# Tuning a minibinder against a PadR family transcriptional regulator

The target is a PadR family transcriptional regulator from Planctomycetia.

Target sequence: MSLDVGIWRTELRRGLVELCVLAVLRDGEAYGYQIVEQLKRDARMDFTESTVYPVLARLHRDKYLTERRVRSAAGPPRRYFCLTETGCQRLEEMVCQWNEVSDRIRHLIHKGVA

Starting minibinder: MSEKEKQRILNQAGDLVQAGELMASVPEVAPKLDVKKVEKLAKKFEKLEKKPLTEKVAEEFAKIAQEMREIIQ

Predicted complex (target, then binder):
Amino acid sequence: MSLDVGIWRTELRRGLVELCVLAVLRDGEAYGYQIVEQLKRDARMDFTESTVYPVLARLHRDKYLTERRVRSAAGPPRRYFCLTETGCQRLEEMVCQWNEVSDRIRHLIHKGVA
Amino acid sequence: MSEKEKQRILNQAGDLVQAGELMASVPEVAPKLDVKKVEKLAKKFEKLEKKPLTEKVAEEFAKIAQEMREIIQ
């Protein structure tokens, strides 16, 4: 018997990583570790570094993020990311799409309760 | 192999190399990572990026991408 929805949950979370990362950066710049910890703390979304960092790289390549390197006294510079103007626009569009899709799905799931 | 697919493969490899480099720069993450191999793959990517994007070069990028996936996951 397979009641395990783990594969589905993994795929669902993979589809939401970009939205979550962009949402964290709405509040200001952050480096990757801060993003991972904030998602865990504030949204209870426990994404790993191996999940978050490739998304950061892609968003940066696509110019949705800019990178600022901050000198560190002990070790490599910290690489902070913040949203570009186009990154902000993308986040706003994704939030609108998320709201629309989630509302439609909620209606379908709760059909017959109302 | 189309030009669009070759570019996608290059972009994927570049994203994974940058992800590895970002992880290598984080003290909390770097000890879990084969940082020497990340550096080797990053140098290989940089050299390969200078070549014309042929099907053979795209296959080399795909190999870099796969090796990086193994390192970071």

Every structure and every change in binding described here is predicted, not measured.

## The first and third helices

Could A19I give the binder a tighter predicted hold on the target?

Result: No, a far looser one. Ala19, in the binder's first helix, rests against the target's Tyr53 and Pro54. With isoleucine there, no reliable complex emerges, which suggests that a branched side chain cannot fit where a single methyl group does. The starting design remains the running best.

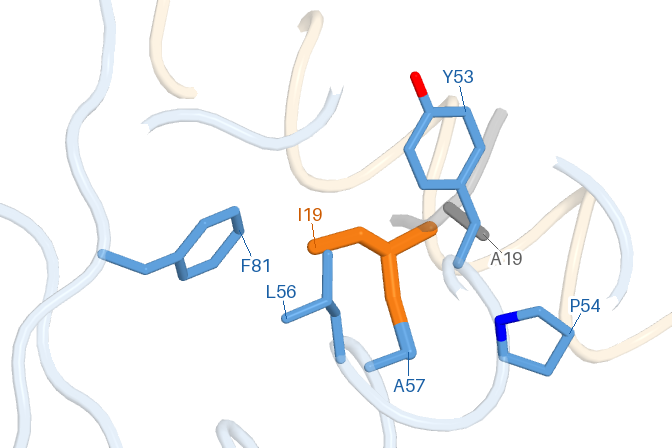
A19I near the target's Tyr53 and Pro54, with the old side chain in gray, the new one in orange and target residues in blue. Here and below, any dashes link polar atoms that lie close in one sampled model; only those that persist from model to model count as bonds in the text.

Would a mutant with both I72E and Q73F be preferred over the running best?

Result: No, the running best is predicted to bind far better. At the end of the binder's third helix, Ile72 grazes the target's Ser50 and Pro54, while the terminal Gln73 brushes Ser50. Such light contacts do not explain why the mutant loses its defined pose, and neither substitution can be blamed individually.

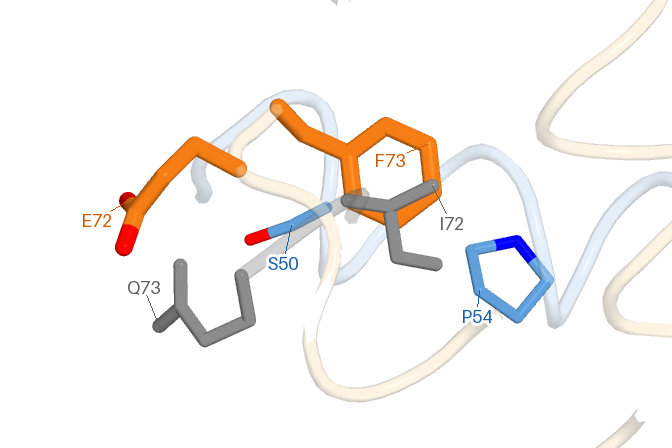
I72E and Q73F overlaid on the earlier pose, near the target's Ser50 and Pro54.

Is the Q18L mutant predicted to be a tighter or a looser binder?

Result: Neither; modelled affinity is about the same. The binder's Gln18, in the first helix, touches the target's Ala57 and hydrogen-bonds to His60. Leucine keeps the packing but cannot make the bond, so that bond seems to add little. Gln18 stays.

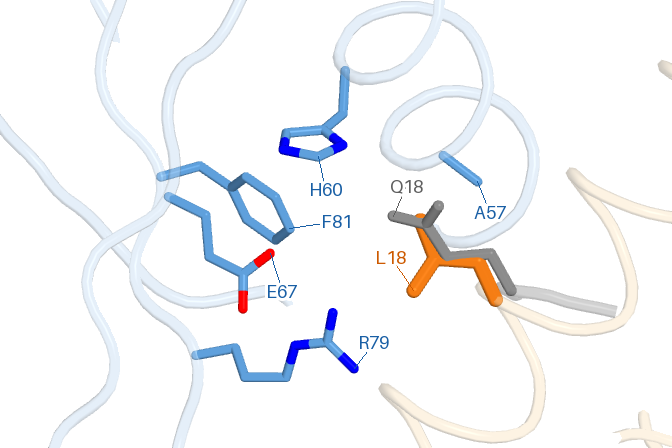
Q18L beside the target's Ala57 and His60.

Should we expect M23F to leave binding intact, or change it?

Result: Change it, and much for the worse in the prediction. Met23 lies in the binder's first helix, against the target's Glu49 and Tyr53. Phenylalanine is also hydrophobic, yet leaves the binding mode uncertain. Its rigid ring probably cannot follow a surface that flexible methionine can.

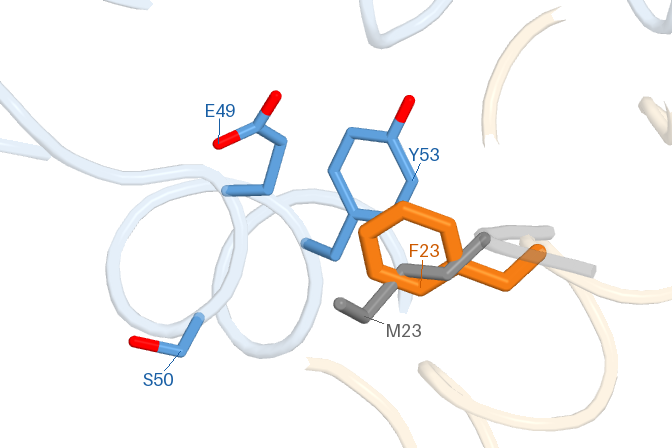
M23F near the target's Glu49, Ser50 and Tyr53.

## The aromatic patch and the neighboring loop

Does the E28K mutant outperform the running best in predicted binding?

Result: No, it falls far short. Glu28, in the loop after the binder's first helix, leans on the target's Tyr33, and the lysine mutant finds no convincing pose. Lysine has a long stem that could pack too, so the reversed charge is the likelier problem.

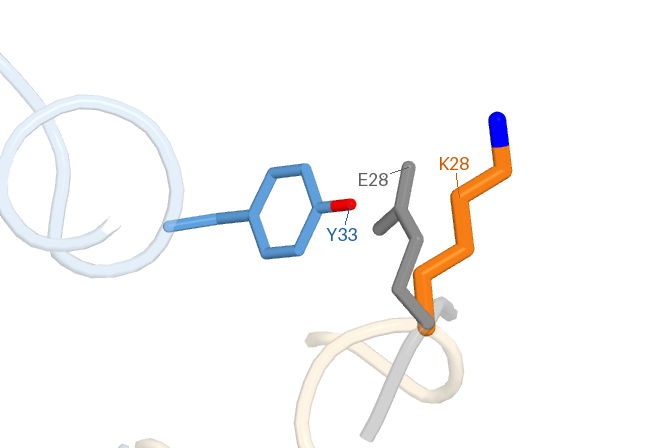
E28K overlaid on the earlier pose, beside the target's Tyr33.

For modelled binding, is L22W together with E28L an upgrade or a downgrade?

Result: An upgrade. In the binder's first helix, Leu22 touches the target's Tyr53, Arg79 and Phe81. Tryptophan keeps all three and also reaches Leu56, Ala57 and His60, spreading its broad ring between a target helix and strand. The binder's Leu28 still meets Tyr33, and its Met23 picks up the target's Ser50.

The wider packing is a plausible cause, though this mutant alone cannot separate the two substitutions. Both enter the running best.

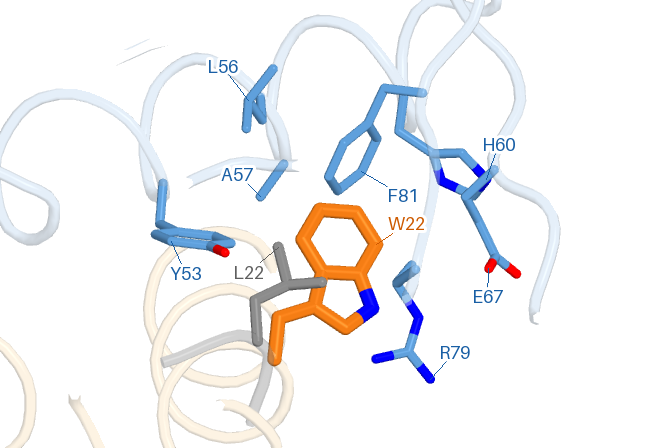
L22W among the target's Tyr53, Leu56, Ala57, His60, Arg79 and Phe81.

Could P27A tighten the binder's modelled grip?

Result: No, the predicted grip is far looser. The binder's loop residue Pro27 sits against the target's Pro76, and with alanine the complex cannot be placed reliably. Proline offers a ring to pack with and also restrains the backbone, so alanine may cost both a contact and the loop's shape.

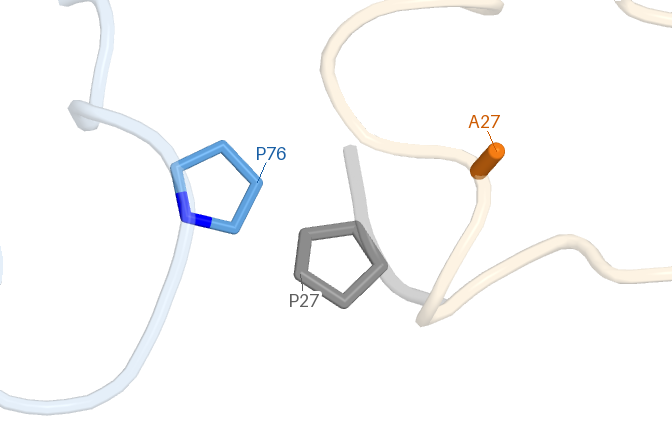
P27A overlaid on the earlier pose, next to the target's Pro76.

Would the W22E mutant be preferred for engaging the target?

Result: No, the prediction strongly favors the running best. The binder's Trp22 covers the patch around the target's Tyr53, Leu56 and Phe81, whereas glutamate yields no settled pose. It likely removes too much nonpolar surface and pushes a charge into a largely hydrophobic spot, even with the target's Arg79 nearby.

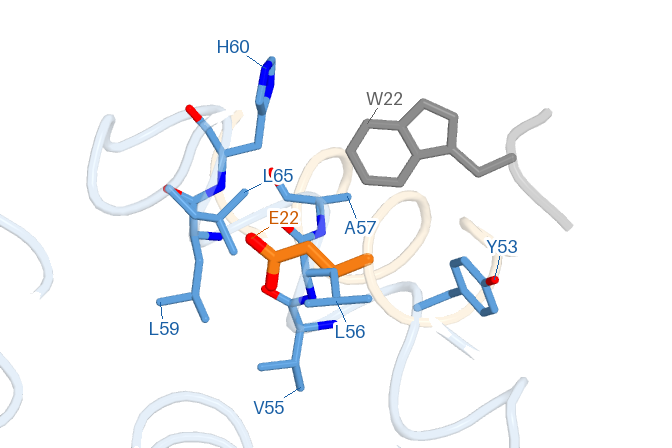
W22E overlaid on the earlier pose, with the target's Tyr53, Leu56, Ala57 and His60.

Relative to the running best, is V29L computed to bind more tightly or more loosely?

Result: Far more loosely. Val29, in the binder's loop, nestles against the target's Glu49. Leucine adds just one carbon, but no dependable arrangement of the two chains remains. That lone contact does not explain so large an effect; the loop may need valine's compact shape.

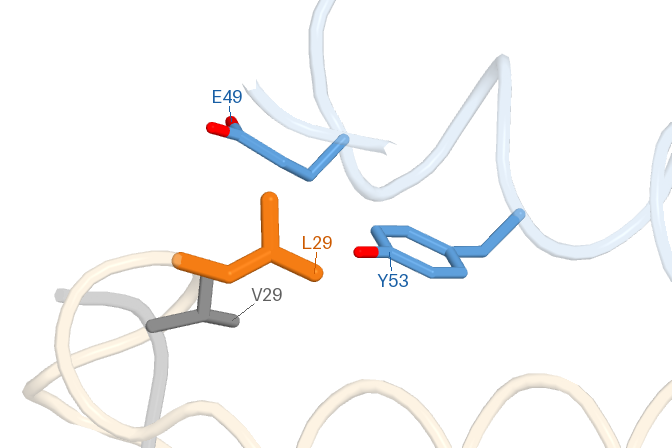
V29L overlaid on the earlier pose, near the target's Glu49 and Tyr53.

## Along the first helix and into the loop

Should we expect N11D combined with L28K to preserve binding, or change it?

Result: Change it, with a steep predicted decline. Asn11, in the binder's first helix, contacts the target's Arg61, and Leu28 contacts the target's Tyr33. Aspartate might seem a natural partner for arginine, but the mutant has no trustworthy pose. Lysine at position 28 has already fared badly alone, so it could account for this, leaving N11D's own effect unknown.

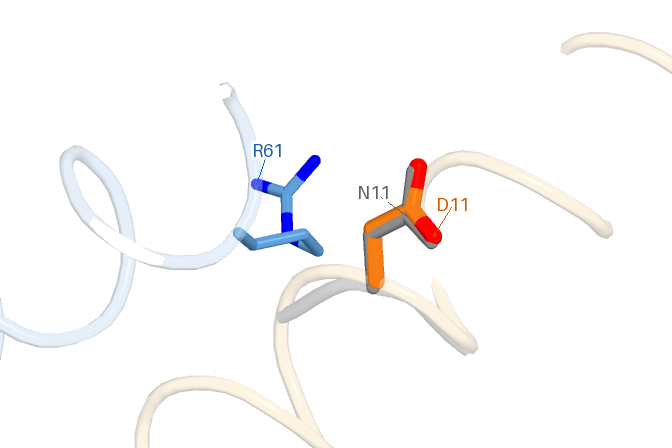
N11D overlaid on the earlier pose, beside the target's Arg61.

Does W22Q outperform the running best at modelled binding?

Result: No, it underperforms badly. Glutamine replaces the binder ring that spans the target's Tyr53, His60 and Phe81, and the pose again becomes uncertain. Since neutral glutamine fails as glutamate does, charge cannot be the whole story. Position 22 appears to need hydrophobic bulk.

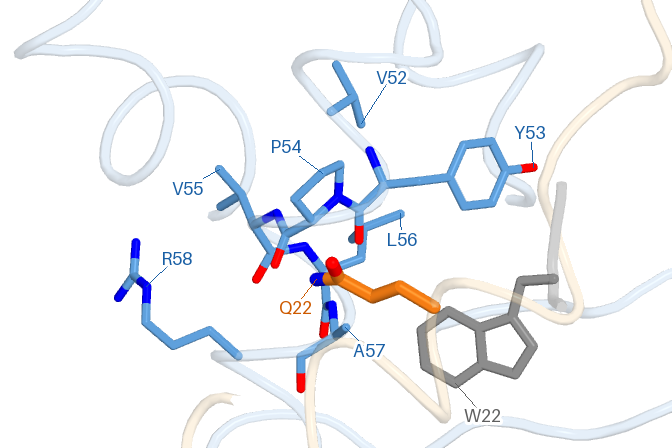
W22Q overlaid on the earlier pose, with the target's Tyr53, Leu56 and Ala57.

Is V26A an upgrade or a downgrade for predicted binding?

Result: A downgrade. In the running best, the binder's loop residue Val26 only skims the target's Tyr53. Alanine makes no consistent target contact, although the binder's Val29 now touches Tyr53. Shortening the side chain probably leaves this part of the interface underfilled.

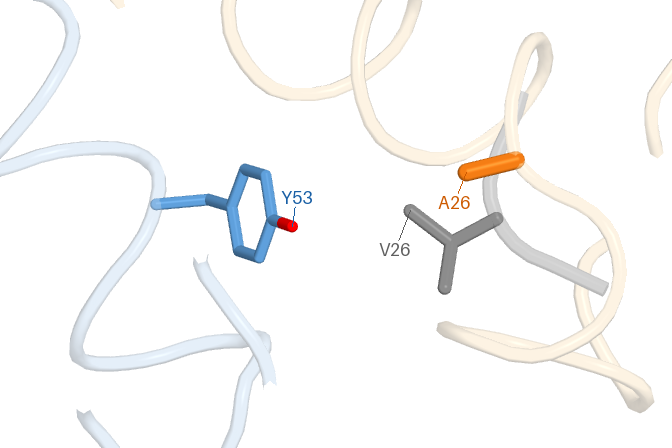
V26A near the target's Tyr53.

Could L16R give the binder a firmer hold in the prediction?

Result: No, the modelled hold is much weaker. Leu16, in the binder's first helix, lies against the target's Pro54, a nonpolar pairing. Arginine leaves no credible pose, plausibly because a long, charged side chain is costly to tuck against a proline ring.

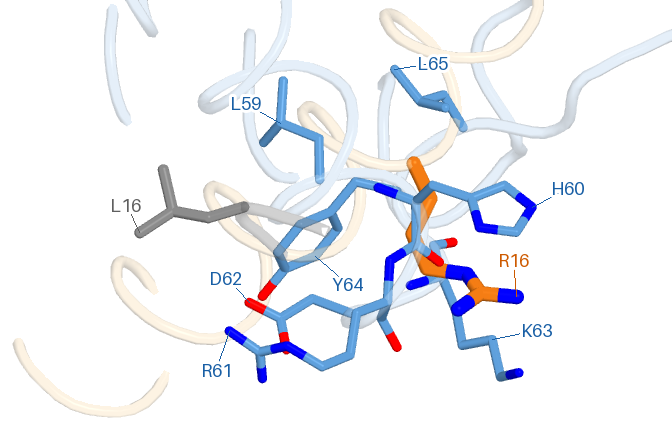
L16R overlaid on the earlier pose, with the target's His60, Arg61 and Asp62 among the residues drawn.

Would the L28E mutant be preferred over the running best?

Result: Yes, it is predicted to bind better. Like leucine, the restored glutamate packs against the target's Tyr33, but here it also forms a salt bridge with Arg78. That pairing likely drives the gain and would explain the poor showing of lysine. Meanwhile, contact with the target's Ser50 passes from the binder's Met23 to Ile72.

This becomes the running best. It differs from the start only by L22W, so tryptophan earns the credit for the earlier improvement.

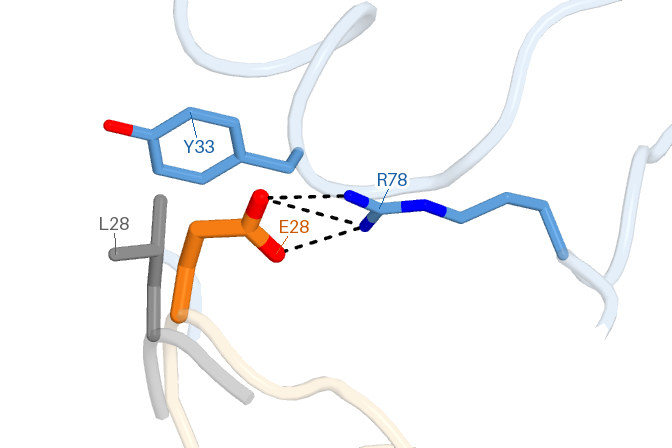
L28E with the target's Tyr33 and Arg78.

## The surfaces around the target's arginines

Is the Q18W mutant predicted to bind more tightly or more loosely?

Result: Far more loosely. The binder's Gln18 touches the target's Ala57, and tryptophan extends to His60, Arg79 and Phe81 as well. But the binder's Trp22, one helical turn away, loses Ala57 and His60 and picks up the target's Gly32. The two rings seem to compete for one patch, and a new hydrogen bond from the binder's Glu28 to the target's Tyr31 does not compensate.

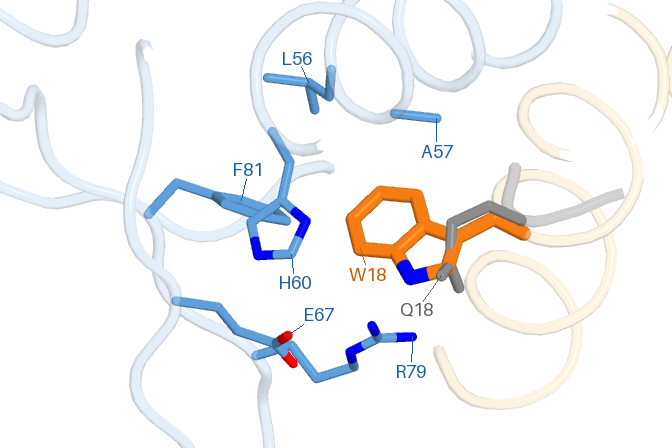
Q18W among the target's Ala57, His60, Arg79 and Phe81.

Should we expect D15E to leave binding intact, or alter it?

Result: Alter it, with predicted binding much worse. Asp15, in the binder's first helix, touches the target's Ala57 and Arg58 and forms a salt bridge with Arg61. Glutamate keeps all of this and adds packing against Arg61, while the binder's Ile72 slips off the target's Ser50. These contacts do not account for the drop; perhaps the extra methylene strains the fit.

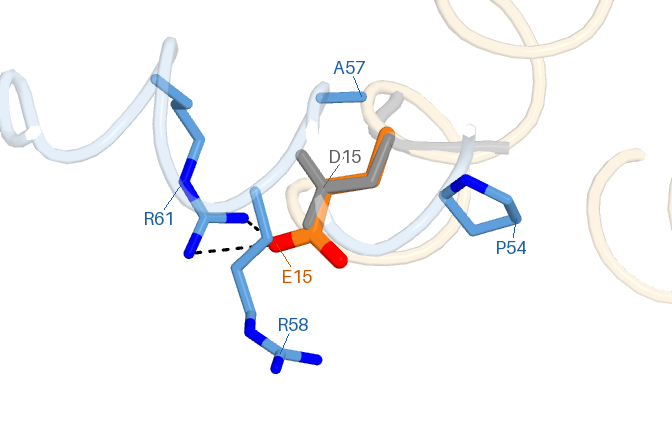
D15E with the target's Ala57, Arg58 and Arg61.

Does the V26E mutant outperform the running best in the prediction?

Result: Yes, its modelled binding is better. The binder's Val26 makes only glancing contact with the target's Tyr53 and Arg78. Glutamate packs properly against Tyr53 and forms a salt bridge with Arg78, though the binder's Ile72 loses the target's Ser50. Where alanine falls short, glutamate seems to supply both reach and a complementary charge. V26E joins the running best.

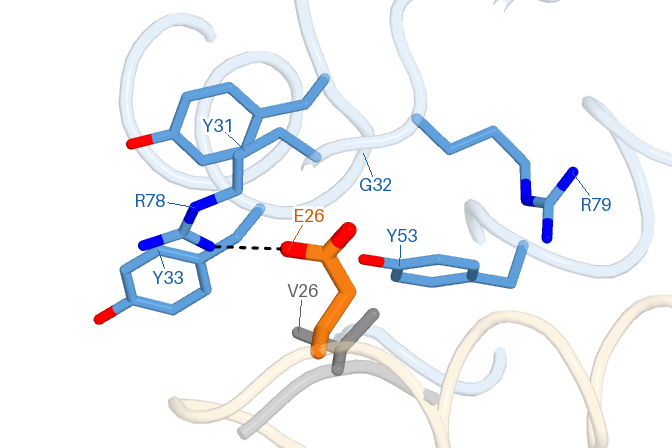
V26E with the target's Tyr53 and Arg78.

For computed binding, is N11L paired with V29K an upgrade or a downgrade?

Result: A large downgrade. The binder's Asn11 contacts the target's Arg61, and its Val29 contacts Glu49. Lysine could in principle pair with that glutamate, but no clear pose emerges. The earlier V29L result makes position 29 a suspect, although either substitution could be responsible.

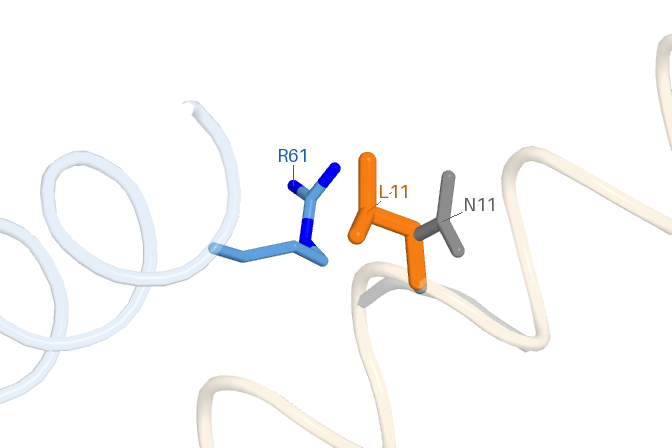
N11L overlaid on the earlier pose, near the target's Arg61.

Could A19I together with E28I tighten the predicted hold?

Result: No, the hold is far looser, with no reliable model of the complex. Isoleucine presumably crowds the target's Tyr53 and Pro54, where the binder's Ala19 fits. At position 28, it replaces a glutamate that touches the target's Tyr33 and cannot keep the salt bridge to Arg78. A19I is very damaging alone, so the share due to E28I is unclear.

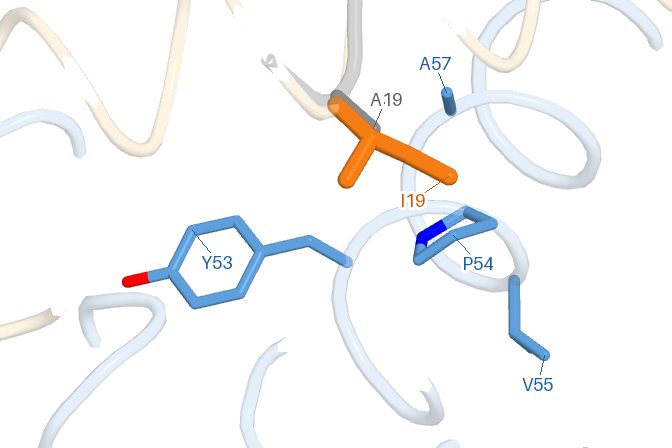
A19I overlaid on the earlier pose, against the target's Tyr53 and Pro54.

## What the target wants

The best design carries L22W and V26E, with Glu28 back as it began. It has a confidently modelled interface and is predicted to bind far better than the start.

Its sequence: MSEKEKQRILNQAGDLVQAGEWMASEPEVAPKLDVKKVEKLAKKFEKLEKKPLTEKVAEEFAKIAQEMREIIQ

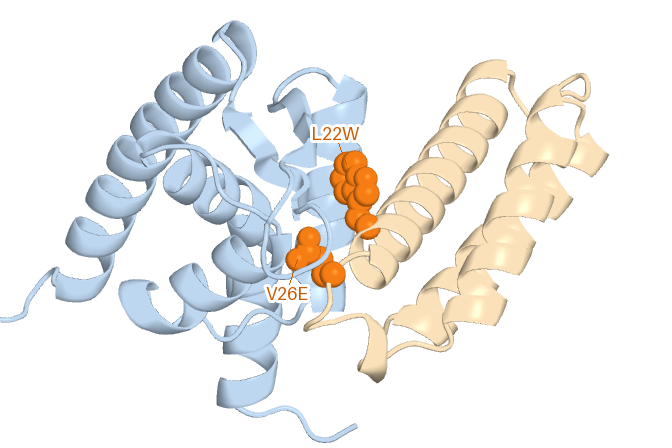
The final complex, with the target in pale blue, the binder in pale orange and side chains that differ from the start as orange spheres.

The predictions favor a large hydrophobic anchor at binder position 22, with tryptophan covering the target's Tyr53, Leu56, Ala57, His60, Arg79 and Phe81. They also favor glutamates at binder positions 26 and 28, which pack against the target's Tyr53 and Tyr33, respectively, and share its Arg78.

Around these, the models prefer closely fitted binder side chains: short, acidic Asp15 by the target's Arg61, nonpolar Leu16 and tiny Ala19 over Pro54, flexible Met23 and compact Val29 by Glu49, and Pro27 against Pro76. Binder position 18 accepts glutamine or leucine, while positions 11, 72 and 73 are only changed in double mutants and remain unresolved.

The predictions argue against a polar replacement for the anchor, a second tryptophan at position 18, positive charge at 16 or 28, trimming 26 or 27 to alanine, and extra bulk at 15, 19, 23 or 29. On this target, added contacts seem to help only when the existing ones still fit.